Side-chain changes in a minibinder against an isochorismatase-like protein

The surface covered by the binder consisted of short helical stretches and neighbouring loops, where hydrophobic side chains lay among polar and charged ones. It belonged to an isochorismatase-like domain-containing protein from leotiomyceta. All structures and binding effects described here were computed, not measured.

Target sequence: MDKTALLIMDVQAGTVPLVSISETYLPLMADTINSARSAGVKIIYITISFRPSHPECSPRNLIFGGLAKSNVYVNGAPETAIHPSIAPLPTDIVVEKKRVSAFSGSDLDVVLRSLGVGKLVMAGMITSGVVLSTVCEAVDKDFEIVVLRDLCVDFKEETHRVLMDDLFAKRGVVVGARDWIKELEVE

Starting binder, 69 residues: MMTYEEGKKKFKEDMKKLIKENDVEMSDESLKDIINIVEFSVYAFARATDEDDKKELLDNLLDYIKRNQ

Backbone model:
Amino acid sequence: MDKTALLIMDVQAGTVPLVSISETYLPLMADTINSARSAGVKIIYITISFRPSHPECSPRNLIFGGLAKSNVYVNGAPETAIHPSIAPLPTDIVVEKKRVSAFSGSDLDVVLRSLGVGKLVMAGMITSGVVLSTVCEAVDKDFEIVVLRDLCVDFKEETHRVLMDDLFAKRGVVVGARDWIKELEVE
Amino acid sequence: MMTYEEGKKKFKEDMKKLIKENDVEMSDESLKDIINIVEFSVYAFARATDEDDKKELLDNLLDYIKRNQ
């Protein structure tokens, strides 16, 4: 039986201010991570950061070319830090990516293959960024997909809703975090 | 849409105004530092075609600043 991984994507000091999160978002995420870990789900944090001088950031790329000009998101910089409310345990896995998708410029595929993971559960920010790109790539890689609706967020609520209802629901399961945890307890 | 450089300048100007209007204590230097950190917010602001989206991005940063003081 294939294993399940929970991907906590781009919840970093520099990305949190992009969105308006409810007072319950980070506590719910922390609780979900703890419950999933206790149920044997592999916890994988996805972060973005770059080498000094940004050799990975093509000036051709509208999003990432700007990072080089601003000299931000260098490895170890404050903006790259995973939010302390959801800090990883030593046994959790942290994967560094270089583009929007969690798979892009990372060893995520190697890690998932090594662990025998066939099902990916998606959480993070923003819904139209890392979540969208990762869902699409994961489907094309034959993973089963679950998207935790209330642990994804976007700065535009309508974009979030459309993606959940009209795209992700056709590619996998869209569910609330608490309902997902209840399903894990049933086995 | 604005160039990134135009957008960053406008974002700084609009944030300064918003901070004053909301009586938030933040030095110009601290504001410069946080704007550099929130590069993805600046990018989204520069690329937004809807003024409501631009306002939402400014408000999100203001809210973040208020919550973390």

Each design was made from, and compared with, the best one so far, called the parent sequence. All changes were made in the binder.

1. Lys32Asp/Asn36Arg altered binder helix 2, where Lys32 had no lasting target contact and Asn36 grazed target Val72. Predicted binding fell sharply. The complex could not be modelled reliably, so no contacts were available to explain the loss.

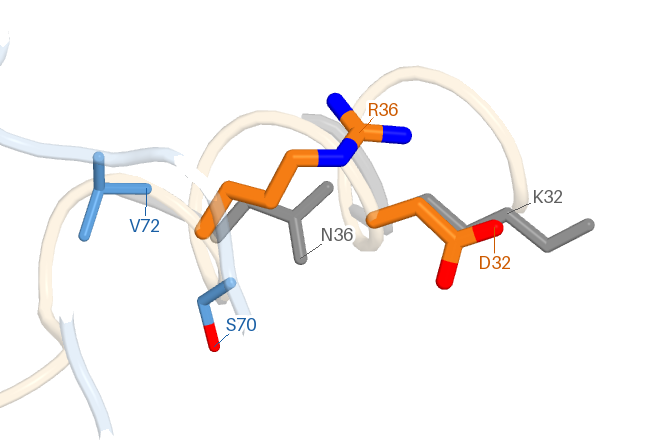
Lys32Asp/Asn36Arg overlaid on the parent pose near target Ser70 and Val72, with old side chains gray, new ones orange and target residues blue. In every panel, a dashed line is a polar contact in that particular model; only those that persist from model to model count as bonds in the text.

2. Asn36Arg/Glu39Ser paired the same arginine with replacement of Glu39, which lay against target Leu67 and Val72 and hydrogen-bonded to Ser70. With these changes applied, predicted binding rose, and the design became the parent sequence. Arg36 hydrogen-bonded to the backbone of target Asn71 and rested on Val72, while Ser39 only brushed the glutamate's former partners. Arginine's reach may have helped, as may removing a charge from beside hydrophobic residues.

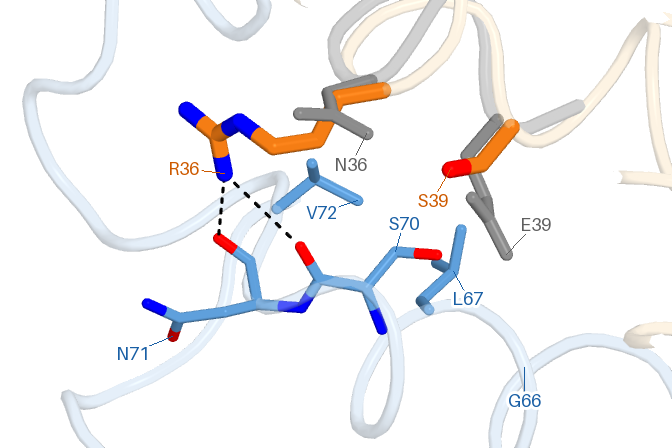
Asn36Arg/Glu39Ser with target Leu67, Ser70, Asn71 and Val72.

3. In Thr3Glu/Tyr43Phe/Leu61Phe, the original threonine had no regular partner, the tyrosine lay on target Leu62 and Ile63, and the leucine skimmed target Pro17. The result was predicted to be a worse binder. Contacts were essentially unchanged and did not account for the decline.

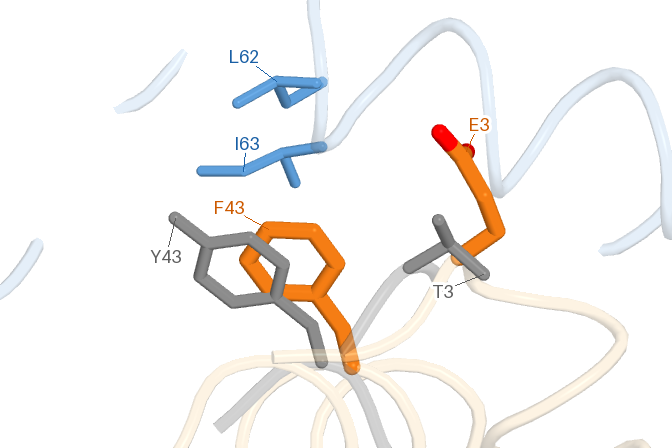
Thr3Glu and Tyr43Phe with target Leu62 and Ile63.

4. Asp33Lys/Phe40Ile replaced an aspartate without steady contacts and a helix 3 ring nestled among target Thr15, Ile48, Ile63, Leu67 and Tyr73. The variant was expected to bind less strongly. Ile40 retained only Tyr73, although binder Ile37 gained target Ala13 and Pro78, and binder Tyr43 bonded to the backbone of target Leu62. The smaller side chain probably left a hydrophobic pocket underfilled.

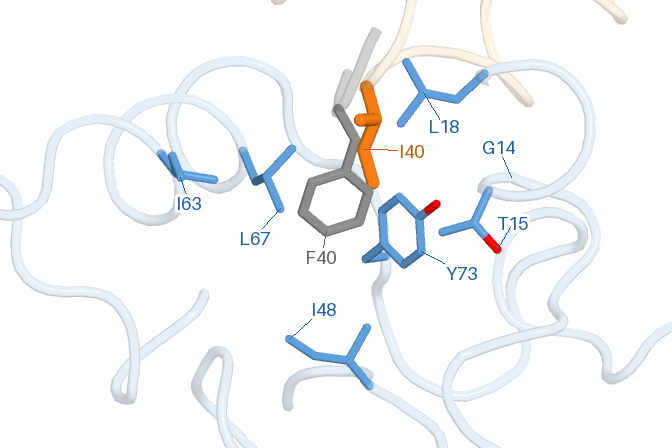
Phe40Ile with target Thr15, Ile48, Ile63, Leu67 and Tyr73.

5. Tyr43Met/Ala44Phe/Leu61Met changed the tyrosine on target Leu62 and Ile63, an alanine grazing Leu18 and Phe155, and the leucine near Pro17. Computed binding went down. Phe44 settled against target Leu18, Ile126 and Phe155, and binder Arg47 against Leu62, but Met43 kept only Ile63 and binder Arg36 left Val72. The added ring apparently could not offset the other effects.

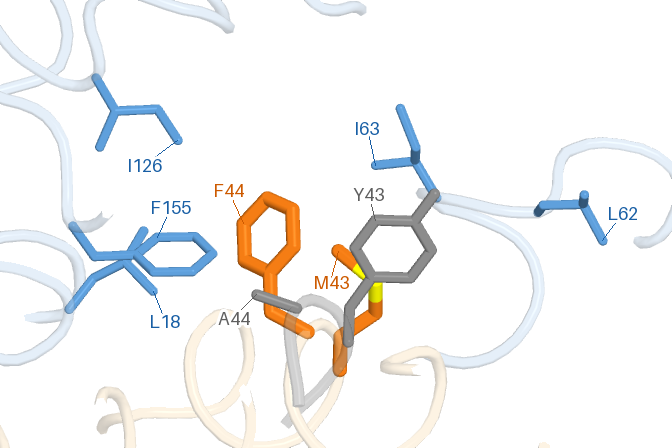
Tyr43Met and Ala44Phe with target Leu18, Leu62, Ile63, Ile126 and Phe155.

6. Val38Ala/Tyr43Phe/Glu56Met involved a loop valine on target Pro17, the tyrosine on Leu62 and Ile63, and a helix 4 glutamate just reaching Phe155. When these were introduced, modelled binding increased, and all three entered the parent sequence. Each new residue kept the same partners, while binder Ser41 gained a hydrogen bond to the backbone of target Leu18. The smaller alanine may have allowed closer seating, but no change was tested alone.

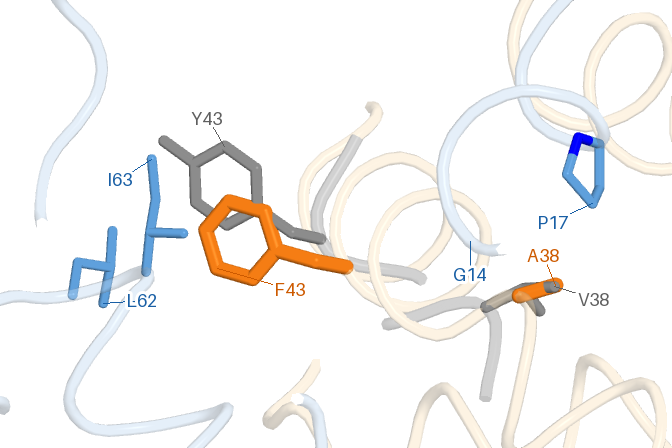
Val38Ala and Tyr43Phe with target Gly14, Pro17, Leu62 and Ile63.

7. Glu5Ala/Arg36Ala/Phe43Met replaced a glutamate hydrogen-bonded to target Ser70, the arginine now linking the Asn71 backbone and Glu79, and the ring on Leu62 and Ile63. The prediction was for a poorer binder. Ala5 lost contact, Ala36 scarcely reached target Glu79, and Met43 moved to Gly66 and Leu67, while binder Met56 gained target Lys156. Losing hydrogen bonds, a salt bridge and aromatic packing could all have contributed.

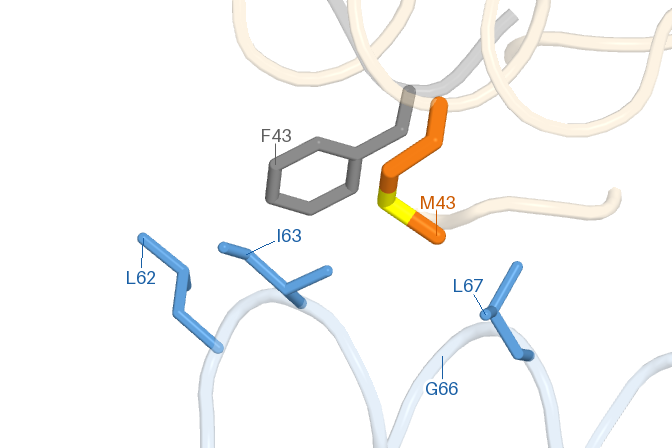
Phe43Met with target Leu62, Ile63, Gly66 and Leu67.

8. Phe43Trp/Asn60Leu enlarged the ring on target Leu62 and Ile63 and replaced a helix 4 asparagine that lay along target Leu18, Val19 and Ser20, hydrogen-bonding to the Leu18 backbone. This variant was predicted to bind far less strongly, and it had no dependable placement. Leucine cannot supply that hydrogen bond, and tryptophan may have been too bulky.

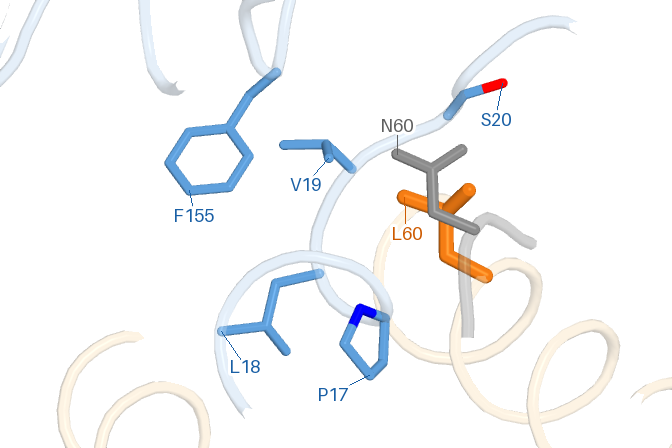
Asn60Leu with target Leu18, Val19 and Ser20.

9. Ser41Ile/Asp53Lys changed the serine bonded to the target Leu18 backbone and an aspartate that touched target Phe155 and formed a salt bridge with Lys156. Predicted binding dropped steeply. Ile41 touched Leu18 without the bond, and Lys53 had no steady partner. Binder Glu5 lost target Ser70, though binder Arg67 bonded to the backbone of target Ile21. The missing serine hydroxyl and repulsion between lysines were both plausible causes.

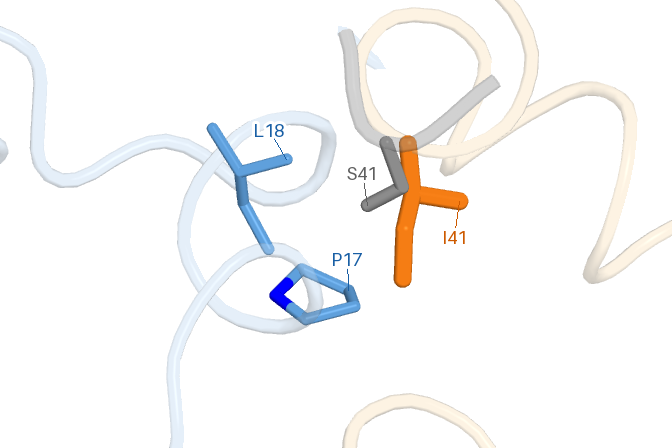
Ser41Ile with target Pro17 and Leu18.

10. Ser41Gln/Tyr64Leu exchanged the same serine and a helix 4 tyrosine resting on target Val16 and Pro17. With this pair in place, binding was expected to weaken greatly. No trustworthy arrangement emerged. Glutamine, though polar, may have been too long for the serine's space, and leucine offered proline no aromatic face.

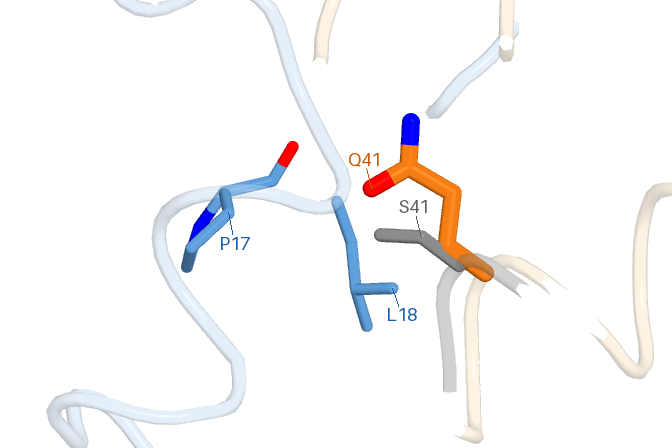
Ser41Gln with target Pro17 and Leu18.

11. Tyr4Glu/Arg47Met replaced a helix 1 tyrosine on target Ser70 and a helix 3 arginine at the edge of Leu62. The change was computed to be about neutral and was not kept. Glu4 met target Gly66 and Lys69 and hydrogen-bonded to Ser70, while Met47 only brushed Leu62. Binder Glu5 lost its Ser70 bond, and binder Phe43 slid from target Leu62 and Ile63 to Gly66 and Leu67, so gains and losses may have cancelled.

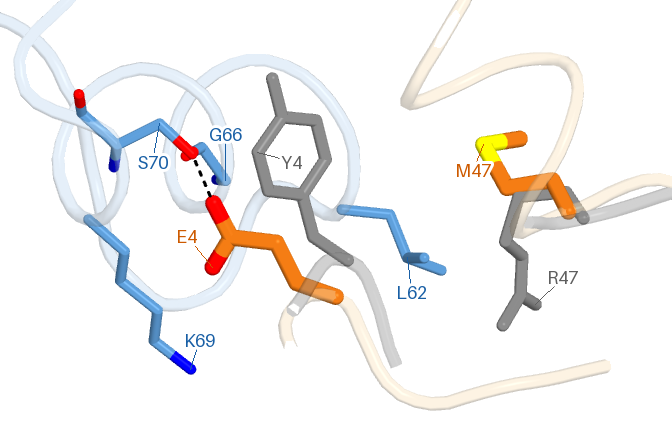
Tyr4Glu/Arg47Met with target Leu62, Gly66, Lys69 and Ser70.

12. Tyr4Asn/Ser39Asn/Ser41Leu altered residues that met target Ser70, Val72 and the Leu18 backbone, respectively. The variant was predicted to bind much more weakly and could not be positioned with confidence. Enlarging Ser41 was again a plausible cause, though inseparable from the accompanying changes.

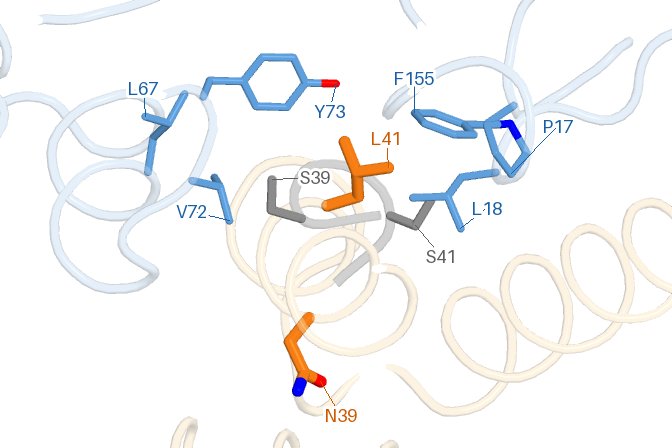
Ser39Asn and Ser41Leu with target Pro17, Leu18, Leu67 and Val72.

13. Ile37Tyr/Asn60Phe put rings in place of the isoleucine on target Ala13 and Glu79 and the asparagine bonded to Leu18. Modelled binding declined greatly. Tyr37 added target Pro17 and Pro78, and Phe60 touched Val19, Ser20 and Phe155, but binder positions 41 and 60 both lost their bonds to the Leu18 backbone. Wider packing seemingly could not replace them.

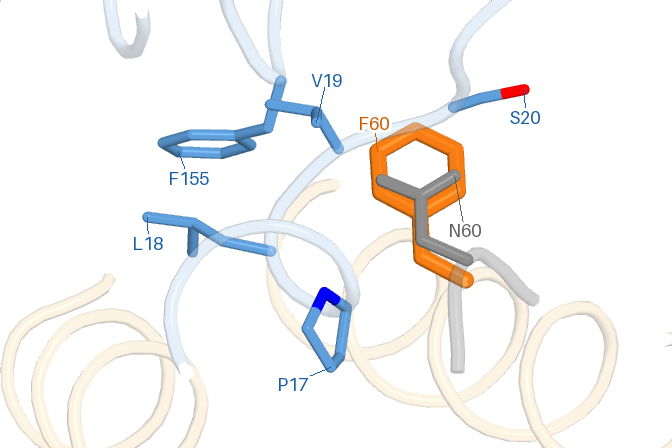
Asn60Phe with target Leu18, Val19, Ser20 and Phe155.

14. Arg36Lys/Asp53Gln/Leu57Val changed the arginine engaging target Asn71 and Glu79, the aspartate paired with Lys156, and a leucine on Phe155. Applying these changes lowered predicted binding. Val57 kept target Phe155, but Lys36 and Gln53 merely grazed Glu79 and Phe155, and binder Glu5 and Ser41 lost their hydrogen bonds. Lysine's charge alone may not have reproduced arginine's geometry.

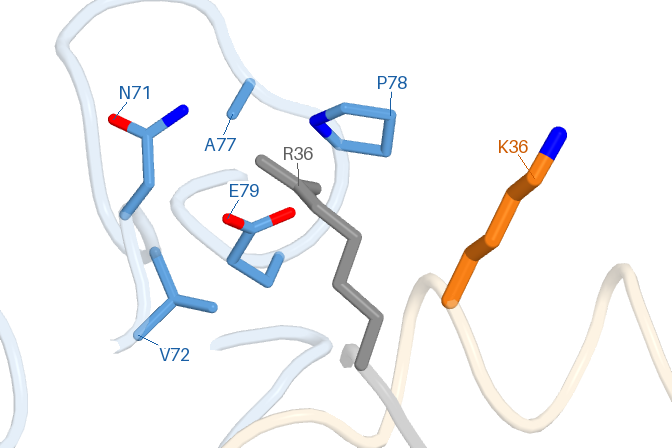
Arg36Lys with target Asn71, Val72 and Glu79.

15. Ser41Ile/Asn60Met replaced both side chains hydrogen-bonded to the target Leu18 backbone. The design was computed to be a far worse binder, with no reliable position on the target. Neither replacement can donate a side-chain hydrogen bond, which probably left that backbone unsatisfied.

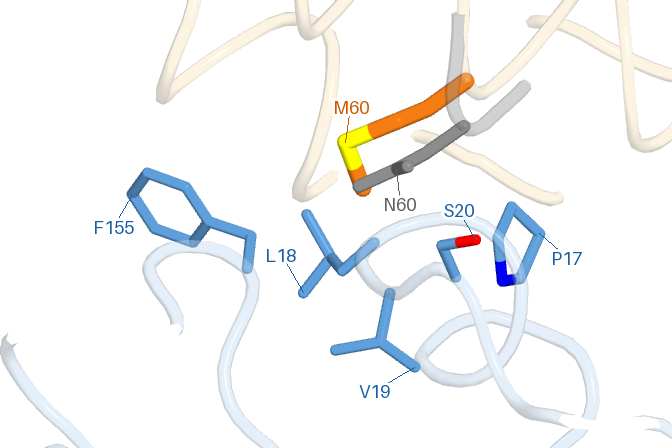
Asn60Met with target Leu18, Val19 and Ser20.

16. Ile37Gln/Phe43Leu altered the isoleucine on target Ala13 and Glu79 and the ring on Leu62 and Ile63. The variant was expected to bind less tightly. It sat differently, with Gln37 on target Leu62 and Leu43 on Leu18 and Tyr73, suggesting that one or both original residues had helped to orient the binder.

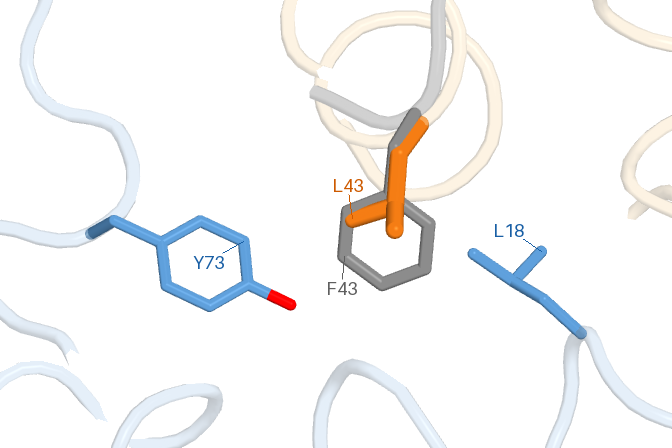
Phe43Leu with target Leu18 and Tyr73, the parent binder overlaid on the new pose.

17. Glu25Lys/Arg47Met reversed the charge of a loop residue lacking steady contacts and replaced the arginine skimming target Leu62. Predicted binding went up, and both changes were kept. Met47 now lay against Leu62, while Lys25 still had no regular partner. Binder Tyr4 gained target Val72, binder Phe40 gained Leu18, and binder Ser39 hydrogen-bonded to target Glu79, which parted from binder Arg36 and Ile37. Binder Glu5 lost target Ser70. Methionine plausibly suited the hydrophobic leucine, but it also appeared in the neutral design 11 and could not take sole credit.

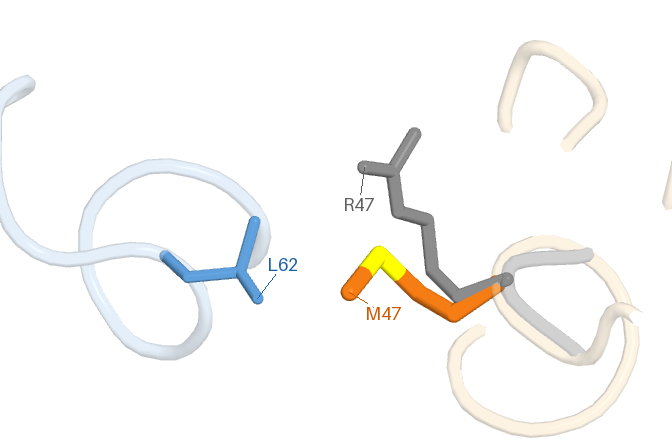
Arg47Met with target Leu62, the parent binder overlaid on the new pose.

Design 17 was the best overall, with a confidently modelled interface and far better predicted binding than the start. It carried Glu25Lys/Asn36Arg/Val38Ala/Glu39Ser/Tyr43Phe/Arg47Met/Glu56Met.

Final sequence: MMTYEEGKKKFKEDMKKLIKENDVKMSDESLKDIIRIASFSVFAFAMATDEDDKKMLLDNLLDYIKRNQ

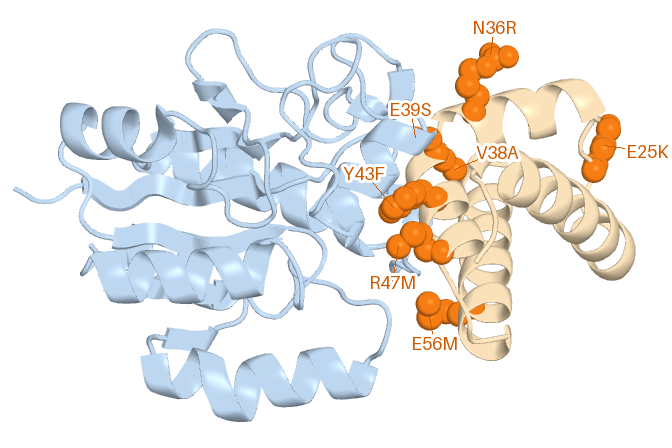
The whole final complex, with the target pale blue, the binder pale orange and side chains differing from the start as orange spheres.

Because changes always came in groups, preferences at single positions remained inferences. The predictions favored a hydrophobic face on binder helix 3: Phe40 against target Leu18, Leu67 and Tyr73, Phe43 against Ile63, Gly66 and Leu67, and Met47 against Leu62. Around it, binder Ile37 covered target Ala13, binder Ala38 and Tyr64 met target Pro17, and binder Met56 met target Phe155. Small, polar Ser39 was favored together with Arg36, although the arginine was not among the final contacts.

The most consistent preference was for compact polar side chains at binder Ser41 and Asn60, able to hydrogen-bond to the target Leu18 backbone. Every design that replaced either was predicted to bind far worse. The predictions therefore favored keeping both, and disfavored designs that enlarged position 41, made position 60 hydrophobic, traded the rings at 40, 43 or 64 for aliphatic side chains, or removed the negative charge at 53 near target Lys156.